The target is a calcineurin-like phosphoesterase domain-containing protein from Corynebacterium, possibly a single domain of it: MTVWFTSDLHLGHRFVARTRGMEVDDHDELVLANLAALPAGDRLWVLGDLSRGAPEDEQRALRLIAEHAAHLEIHLVPGNHDSCHPLHKSAFRMQPKFLEVFASVQPYQKLRWEGRAVYLSHFPRPGQDHERTESRHDDVRLDVDWLVHGHLHSTSPVSCPGQVDVGLDAWGMRPVPQPRVQELLFRPEAG

The starting design is a 63-residue minibinder: GEEERLAEFEAIKAKYLREAAELEEMIRQAEEEGASSSFAFQIQSILDDLEQRFEEVREEYFG

Backbone model:
């Protein structure tokens, strides 16, 4: 069994698809094919932003993920655009809909690799958005030593020391296996 | 009353439309400059947040 990570799927998001160089239908087909290609019984952590967050887009994204990733044990760490994230006042009502698709939904998750606490969150550490934009949602971010995240749409996986961005933009539109994330997180110059 | 409540909503909507237009102009300028995709993604993410919050407000007033 292999553990996989991905983030910032943005299914149905025309602007994101165009910025990734694709028409939205081709974009969604590629994202979903890359989930479907993972071996049956493997575990996948999705670190949020399944869609742009509009209700119809979100409902569609949940249906498509359920259809293409049913062979996986999938877990959600929601992002700011996912309606089940506690940032939304309605999150407590929305969580059950996400649990129909995901085996768990947690605002962050602790793991342990090589004897170290490693955290999963949609967000990087506080204060880390683009230099030309204000950092958002810092009051719900984790300031921890080892962090696996999304949100930034980084083009390079190591976003700063002790942080790895697992968003699709850093990984050629593919989920990334835990050994690769772990290597970059703890030994970034080796990789 | 209802008239005051509707006026509150229209004020919120007007603010939302102004902020959205500013963000859309920032995206257009970033594309013209050849700015990084990371910047364009972040501005679009801010615009998506804004739209999502306005939809929540609209639901509060008319849901």
């Amino acid at each position: 069994m292999t553990v996989w990570f991905t983030s910032d799927l943005h299914l149905g998001h025309r602007f994101v698809a165009r910025t990734r160089g694709m028409e939205v239908d081709d974009h969604d087909e590629l994202v979903l094919a890359n989930l479907a290609a993972l071996p049956a019984g493997d575990r996948l952590w999705v670190l949020g932003d399944l869609s742009r967050g509009a209700p119809e887009d979100e409902q569609r994204a949940l249906r498509l993920i359920a259809e293409h990733a049913a062979h996986l044990e999938i877990h959600l760490v929601p992002g700011n655009h996912d309606s089940c994230h506690p940032l939304h006042k309605s999150a407590f009502r929305m969580q059950p809909k996400f649990l129909e698709v995901f085996a768990s939904v947690q605002p962050y998750q602790k793991l342990r690799w090589e004897g170290r606490a490693v955290y999963l969150s949609h967000f990087p550490r506080p204060g880390q958005d683009h230099e030309r934009t204000e950092s958002r949602h810092d009051d719900v971010r984790l300031d921890v030593d080892w962090l696996v995240h999304g949100h930034l749409h980084s083009t390079s996986p190591v976003s700063c020391p002790g942080q790895v961005d697992v968003g699709l933009d850093a990984w050629g539109m593919r989920p990334v296996p835990q050994p690769r994330v772990q290597e970059l997180l703890f030994r970034p110059e080796a990789g | 009353g209802e008239e005051e409540r509707l006026a509150e909503f229209e004020a919120i909507k007007a603010k939302y439309l102004r902020e959205a237009a500013e963000l859309e102009e920032m995206i257009r300028q970033a594309e013209e400059e050849g700015a990084s995709s990371s910047f364009a993604f972040q501005i679009q993410s801010i615009l998506d947040d804004l739209e999502q919050r306005f939809e929540e407000v609209r639901e509060e007033y008319f849901g």

The binder has two helices and meets the target mainly through the second. At one end of the site, the target offers a partly hydrophobic patch around Phe15, Val16 and Thr19, with a loop carrying His130, Arg132 and Thr133 nearby. The middle is polar, lined by His13, Asn80, His81, Arg136 and His137. Farther along lie the target's Arg52, His88 and Lys89.

All structures and binding changes here come from computer prediction, and none was measured in the lab. Each trial modifies the baseline, meaning the best design up to that point.

The first trial makes two substitutions in the binder's second helix, Asp48→His and Glu51→Asn. Asp48 lies against the target's His13 and hydrogen-bonds to it, while Glu51 forms a salt bridge with the target's Arg52. The pair is predicted to make the design bind far worse. The binder can no longer be placed reliably, so there are no new contacts to read. Losing two negative charges beside histidine and arginine is a plausible cause, though the trial cannot divide the blame. Both are discarded.

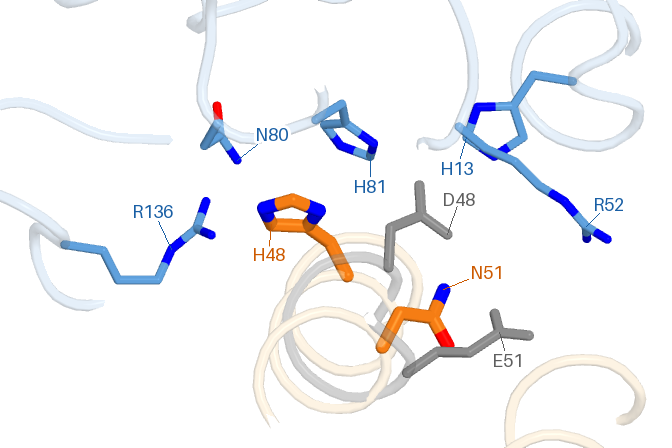
Asp48→His and Glu51→Asn near the target's His13, Arg52 and His81, with old side chains in gray, new ones in orange and target residues in blue. Dashes in these pictures mark polar contacts in a single prediction; the text goes by what most predictions agree on, which may be fewer bonds.

Next comes Asp48→Ser alone, changing the partner of the target's His13 while leaving Glu51 in place. Following this substitution, predicted binding is sharply reduced, again without a trustworthy arrangement of the two proteins. Changing position 48 is therefore enough to do the damage. Serine can form hydrogen bonds, but it is shorter and uncharged, which suggests that this spot needs aspartate's carboxylate. Asp48 stays.

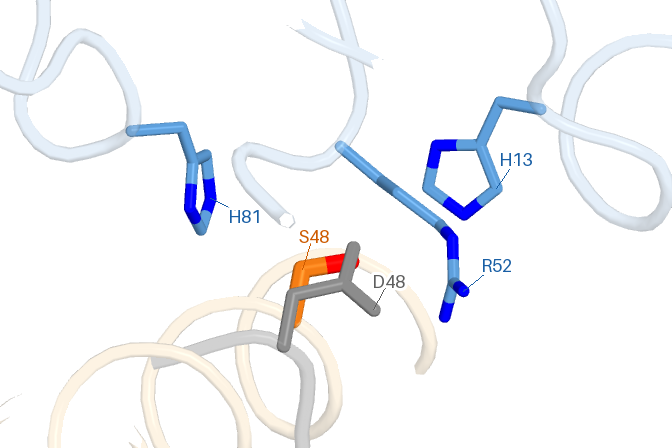
Asp48→Ser, shown with the target's His13, Arg52 and His81.

Ala14→Glu changes a residue in the binder's first helix that has no consistent contact with the target. In the prediction, it appears to be neutral. The glutamate finds no partner either, as one would expect away from the interface, and the baseline is unchanged.

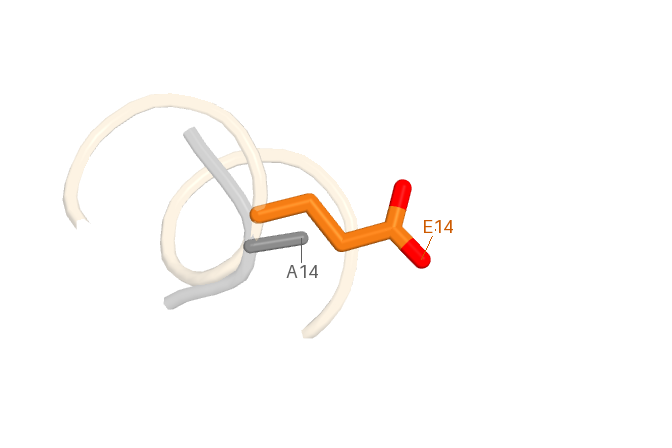
Ala14→Glu, with no target residue near enough to be drawn.

The fourth trial combines Glu51→Gln and Glu55→Leu in the second helix. Glu51 is the salt-bridge partner of the target's Arg52, and Glu55 has no regular contact. The binder is now predicted to bind less readily. Gln51 still hydrogen-bonds to Arg52 but lacks the charge, and Leu55 only grazes the target's Pro55. A salt bridge may have been traded away for very little, although neither substitution is tested alone. Neither is kept.

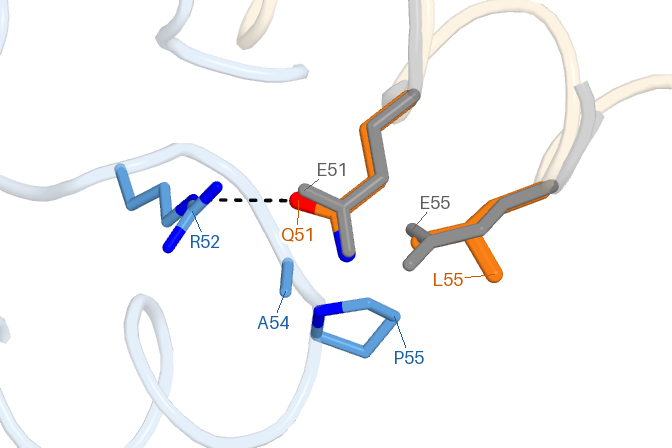
Glu51→Gln and Glu55→Leu beside the target's Arg52, Ala54 and Pro55.

Phe39→Ser replaces an aromatic ring, early in the second helix, that rests against the target's His130, Arg132 and Thr133. After this substitution, the modelled binder likely binds more loosely. Serine only brushes His130 and Arg132 and no longer reaches Thr133. The target's loop seems to need a broad side chain to lean on, so the baseline keeps its ring.

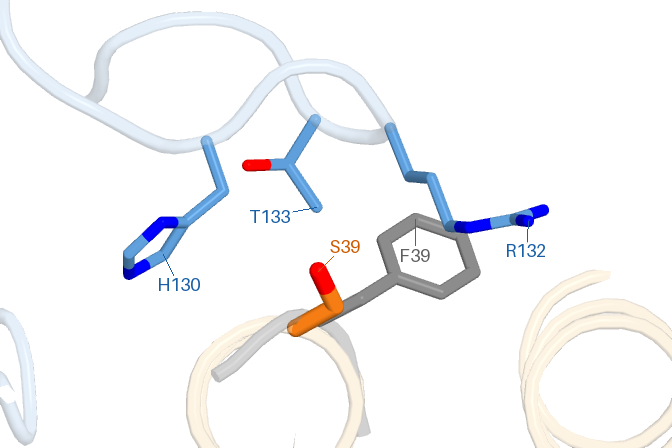
Phe39→Ser next to the target's His130, Arg132 and Thr133.

The sixth trial pairs Phe41→Tyr with Asp48→Leu. The binder's Phe41 sits among the target's Val16, Thr19, His153 and Asp169, and Asp48 hydrogen-bonds to His13. Together they make predicted binding far worse, and the binder's position becomes uncertain. Leucine, like histidine and serine before it, removes the carboxylate at 48, which could account for the whole loss. That leaves the effect of tyrosine at 41 unknown, and both are dropped.

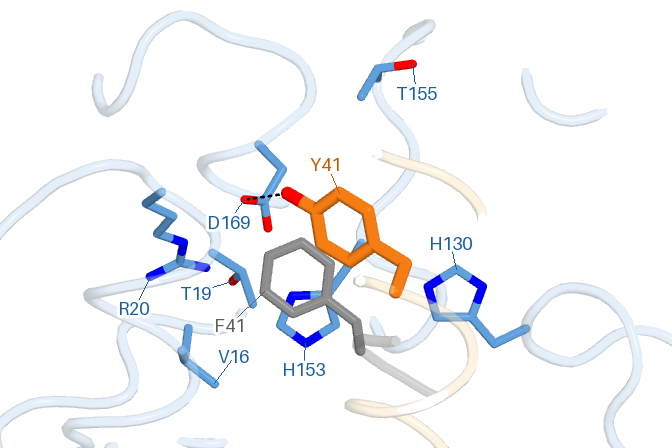
Phe41→Tyr amid the target's Val16, Thr19, His153 and Asp169.

Phe39→Tyr and Glu55→Arg are tried together. Phe39 covers the target's His130, Arg132 and Thr133, while Glu55 has no steady partner. Following these substitutions, predicted binding is enhanced. Tyr39 preserves the ring's contacts, and Arg55 reaches the target's Ala54 and Pro55 and hydrogen-bonds to the backbone of Gly53. Elsewhere, the binder's Gln52 loses its hydrogen bonds to the target's His81.

Arginine's long reach is an appealing explanation, since it engages a stretch that glutamate missed and leucine scarcely met. The tyrosine may contribute too, and the trial cannot separate them. Both enter the baseline.

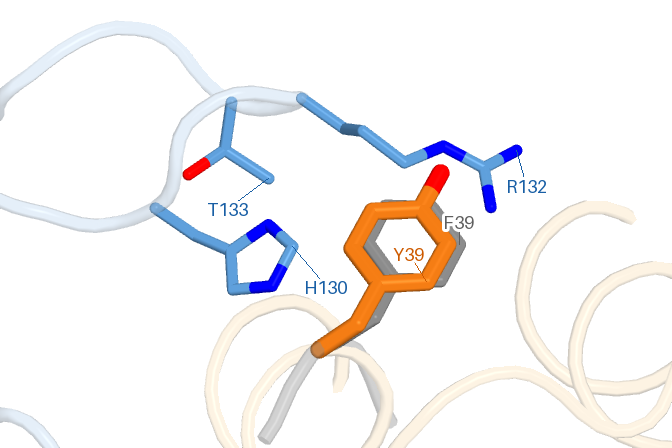
Phe39→Tyr with the target's His130, Arg132 and Thr133.

The eighth trial makes Glu33→Asp in the first helix and Gln42→Arg in the second. Glu33 forms a salt bridge with the target's Arg132. Gln42 lies against His130 and hydrogen-bonds to Arg136 and the backbone of His151. In the prediction, the pair appears to compromise binding severely, leaving no dependable picture of the complex. Arginine may be too large and too positive for a place beside the target's Arg136, and the shorter aspartate may struggle to reach Arg132. Either could be responsible, and neither is retained.

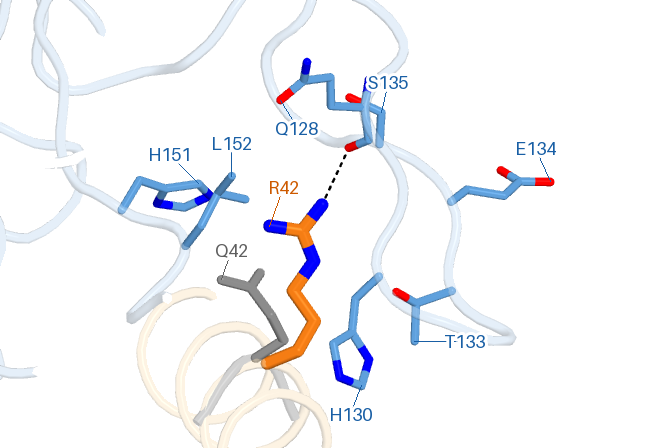
Gln42→Arg near the target's His130, Thr133, His151 and Leu152.

Phe41→Leu changes only the binder residue that sits among the target's Val16, Thr19, His153 and Asp169. The design is now expected to bind more readily. Leucine keeps Val16, Thr19 and His153 as neighbours, gives up Asp169 and gains Phe15. A smaller, branched side chain probably fits this hydrophobic patch better than a rigid ring that extends to a charged residue. Leu41 joins the baseline.

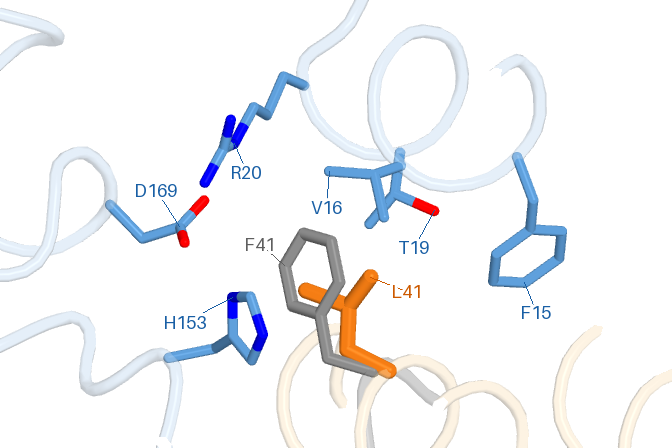
Phe41→Leu among the target's Phe15, Val16, Thr19, His153 and Asp169.

The tenth trial combines Glu31→Tyr in the first helix with Glu56→Leu in the second. Glu31 makes a salt bridge with the target's Arg18, and Glu56 a hydrogen bond with His88. After these substitutions, the modelled binder likely binds much more loosely. Tyr31 hydrogen-bonds to Thr19 instead, and Leu56 finds no lasting contact. The binder's Ala40 also loses touch with the target's Phe15, and Arg55 loses its bond to Gly53. Removing polar anchors at both ends may shift the whole binder, though the share of each is unknown. Both glutamates stay.

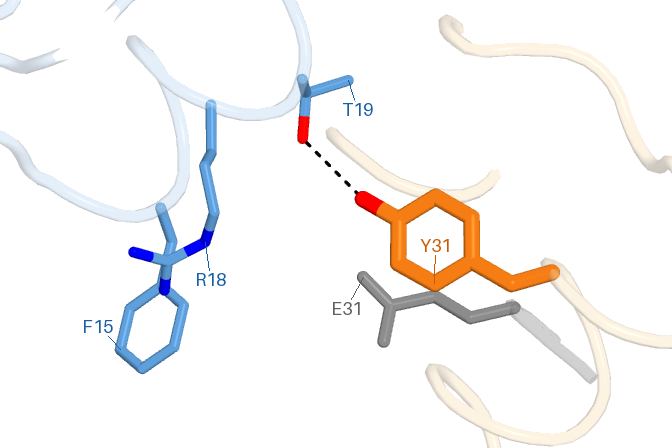
Glu31→Tyr beside the target's Phe15, Arg18 and Thr19.

Gln42→Asp alters the binder residue that touches the target's His130 and hydrogen-bonds to Arg136 and the His151 backbone. It is predicted to make the design bind worse. The aspartate gains a salt bridge with Arg136 and a hydrogen bond to Thr133, but it loses the bond to His151 and sits close to the negative Asp129. With both charges nearby on the target, a neutral amide that can donate and accept hydrogen bonds may be the best compromise, which would fit the arginine trial too. Gln42 remains.

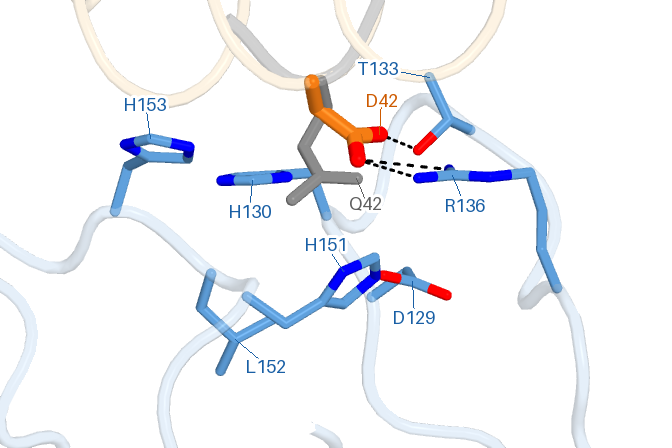
Gln42→Asp surrounded by the target's Asp129, His130, Thr133, Arg136 and His151.

Ser38→Thr adds a methyl group near the start of the second helix, where serine lightly touches the target's His130, Leu152 and His153. Following the substitution, predicted binding is essentially unaltered. Threonine settles more firmly against His130, apparently too small a change to matter, and serine is kept.

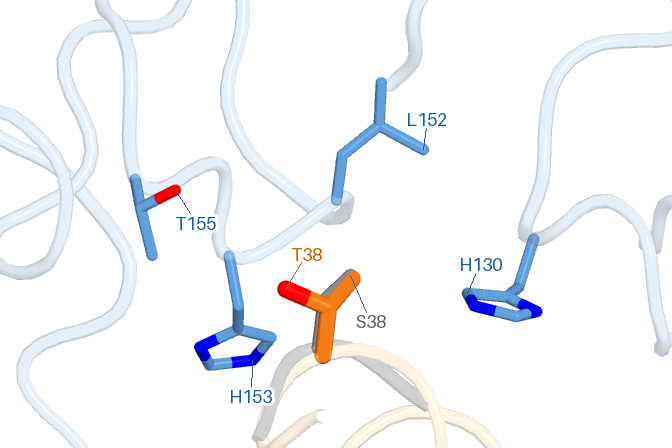
Ser38→Thr near the target's His130, Leu152 and His153.

Glu60→Asp shortens a residue late in the second helix that lies against the target's Lys89 and forms a salt bridge with it. Computationally, this appears to be neutral. Aspartate keeps the salt bridge with less packing, perhaps because the flexible lysine can adjust to either length. The baseline retains Glu60.

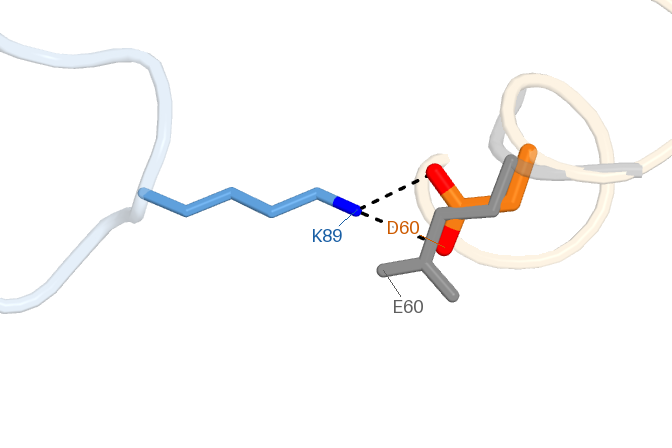
Glu60→Asp opposite the target's Lys89.

Ser37→Leu enlarges a second-helix residue that only skims the target's Thr19 and Thr155. The binder is predicted to bind about as before. Leucine makes fuller contact with Thr19 and reaches Asp169, but these polar partners probably offer a hydrophobic side chain little reward. It is not carried forward.

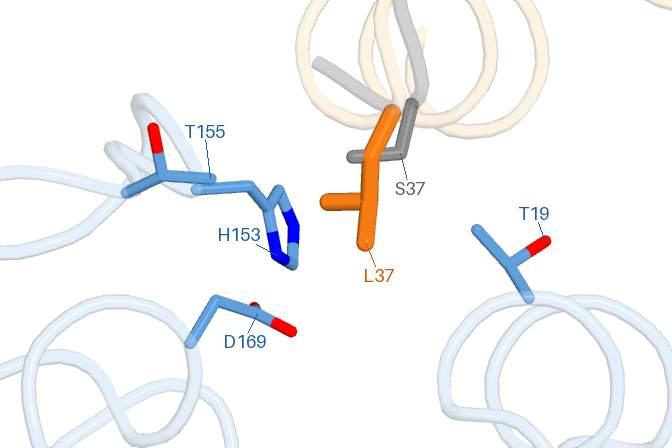
Ser37→Leu with the target's Thr19, Thr155 and Asp169.

Ala40→Ile changes a second-helix residue whose methyl group rests on the target's Phe15. After this substitution, the modelled binder likely binds tighter. Isoleucine meets the same ring, and the binder's Glu31 now touches it too. The larger side chain presumably buries more of Phe15, a better match for hydrophobic bulk than the neighbours of position 37. Ile40 enters the baseline.

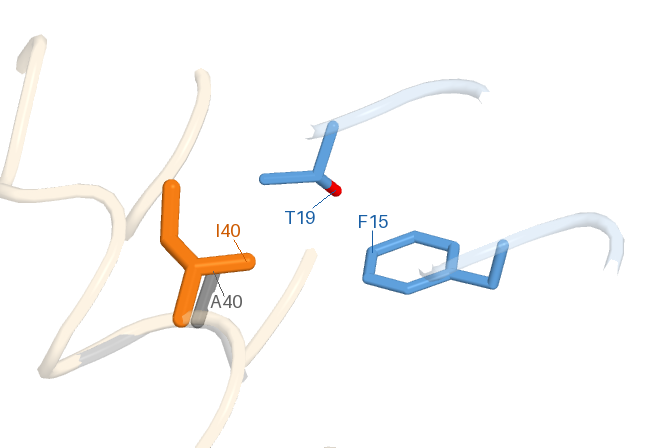
Ala40→Ile beside the target's Phe15 and Thr19.

The sixteenth trial pairs Ala35→Glu, in the loop between the binder's helices, with Gln44→Ile in the second helix. Ala35 just reaches the target's Arg132, and Gln44 lies against His13 and Phe15. The pair makes no real difference to predicted binding. Glu35 forms a salt bridge with Arg132 while Glu33 loses its own, and Ile44 keeps Phe15 but exchanges His13 for Val16.

Elsewhere, the binder's Ile40 and Asp48 gain contact with Thr19 and His81 respectively, while Glu31 leaves Phe15 and Ser38 loses a hydrogen bond to the Leu152 backbone. The gains and losses may simply cancel, and neither substitution is kept.

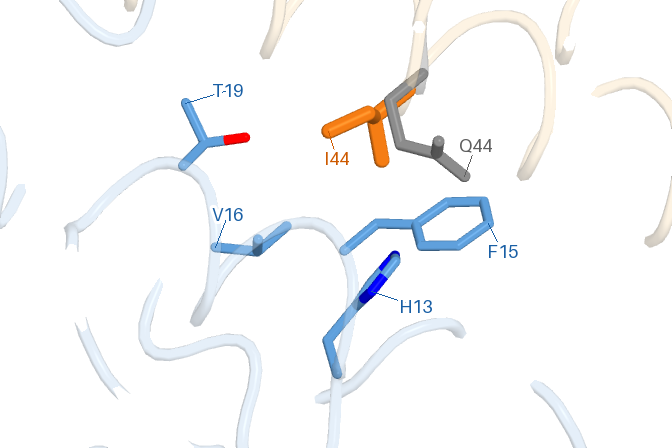
Gln44→Ile near the target's His13, Phe15, Val16 and Thr19.

The best design overall carries Phe39→Tyr, Ala40→Ile, Phe41→Leu and Glu55→Arg. It is predicted to bind far better than the starting design, with a confidently modelled interface: GEEERLAEFEAIKAKYLREAAELEEMIRQAEEEGASSSYILQIQSILDDLEQRFREVREEYFG

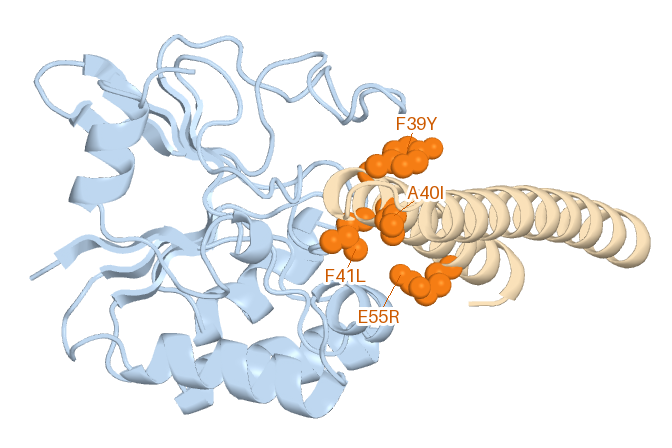
The final complex, with the target in pale blue, the binder in pale orange and the side chains that differ from the start as orange spheres.

For this target, the predictions favor hydrophobic side chains around Phe15, with isoleucine at binder position 40 and leucine at 41. They favor an aromatic ring at 39 against the target's His130, Arg132 and Thr133. Arginine at 55, lying along the target's Ala54 and Pro55, belongs to the preferred combination, though its benefit was never separated from that of Tyr39.

In the polar middle, the predictions favor aspartate at 48, which in the final model engages the target's His13 and Arg52, and neutral glutamine at 42. The binder's Ser45 and Asp49 also hydrogen-bond to the target's His81 and its neighbours, but neither was varied. Around the edges, acidic residues at 31, 33, 51 and 60 pair with the target's Arg18, Arg132, Arg52 and Lys89. The case for keeping the first three, along with Glu56, rests on paired substitutions, while 60 accepts either acid.

The changes to avoid, by these predictions, are removing the carboxylate at 48, shrinking 39 to serine and putting a charge at 42. Added bulk at 37 or 38 brings no clear predicted gain, so it seems best spent where the target offers a hydrophobic surface in return.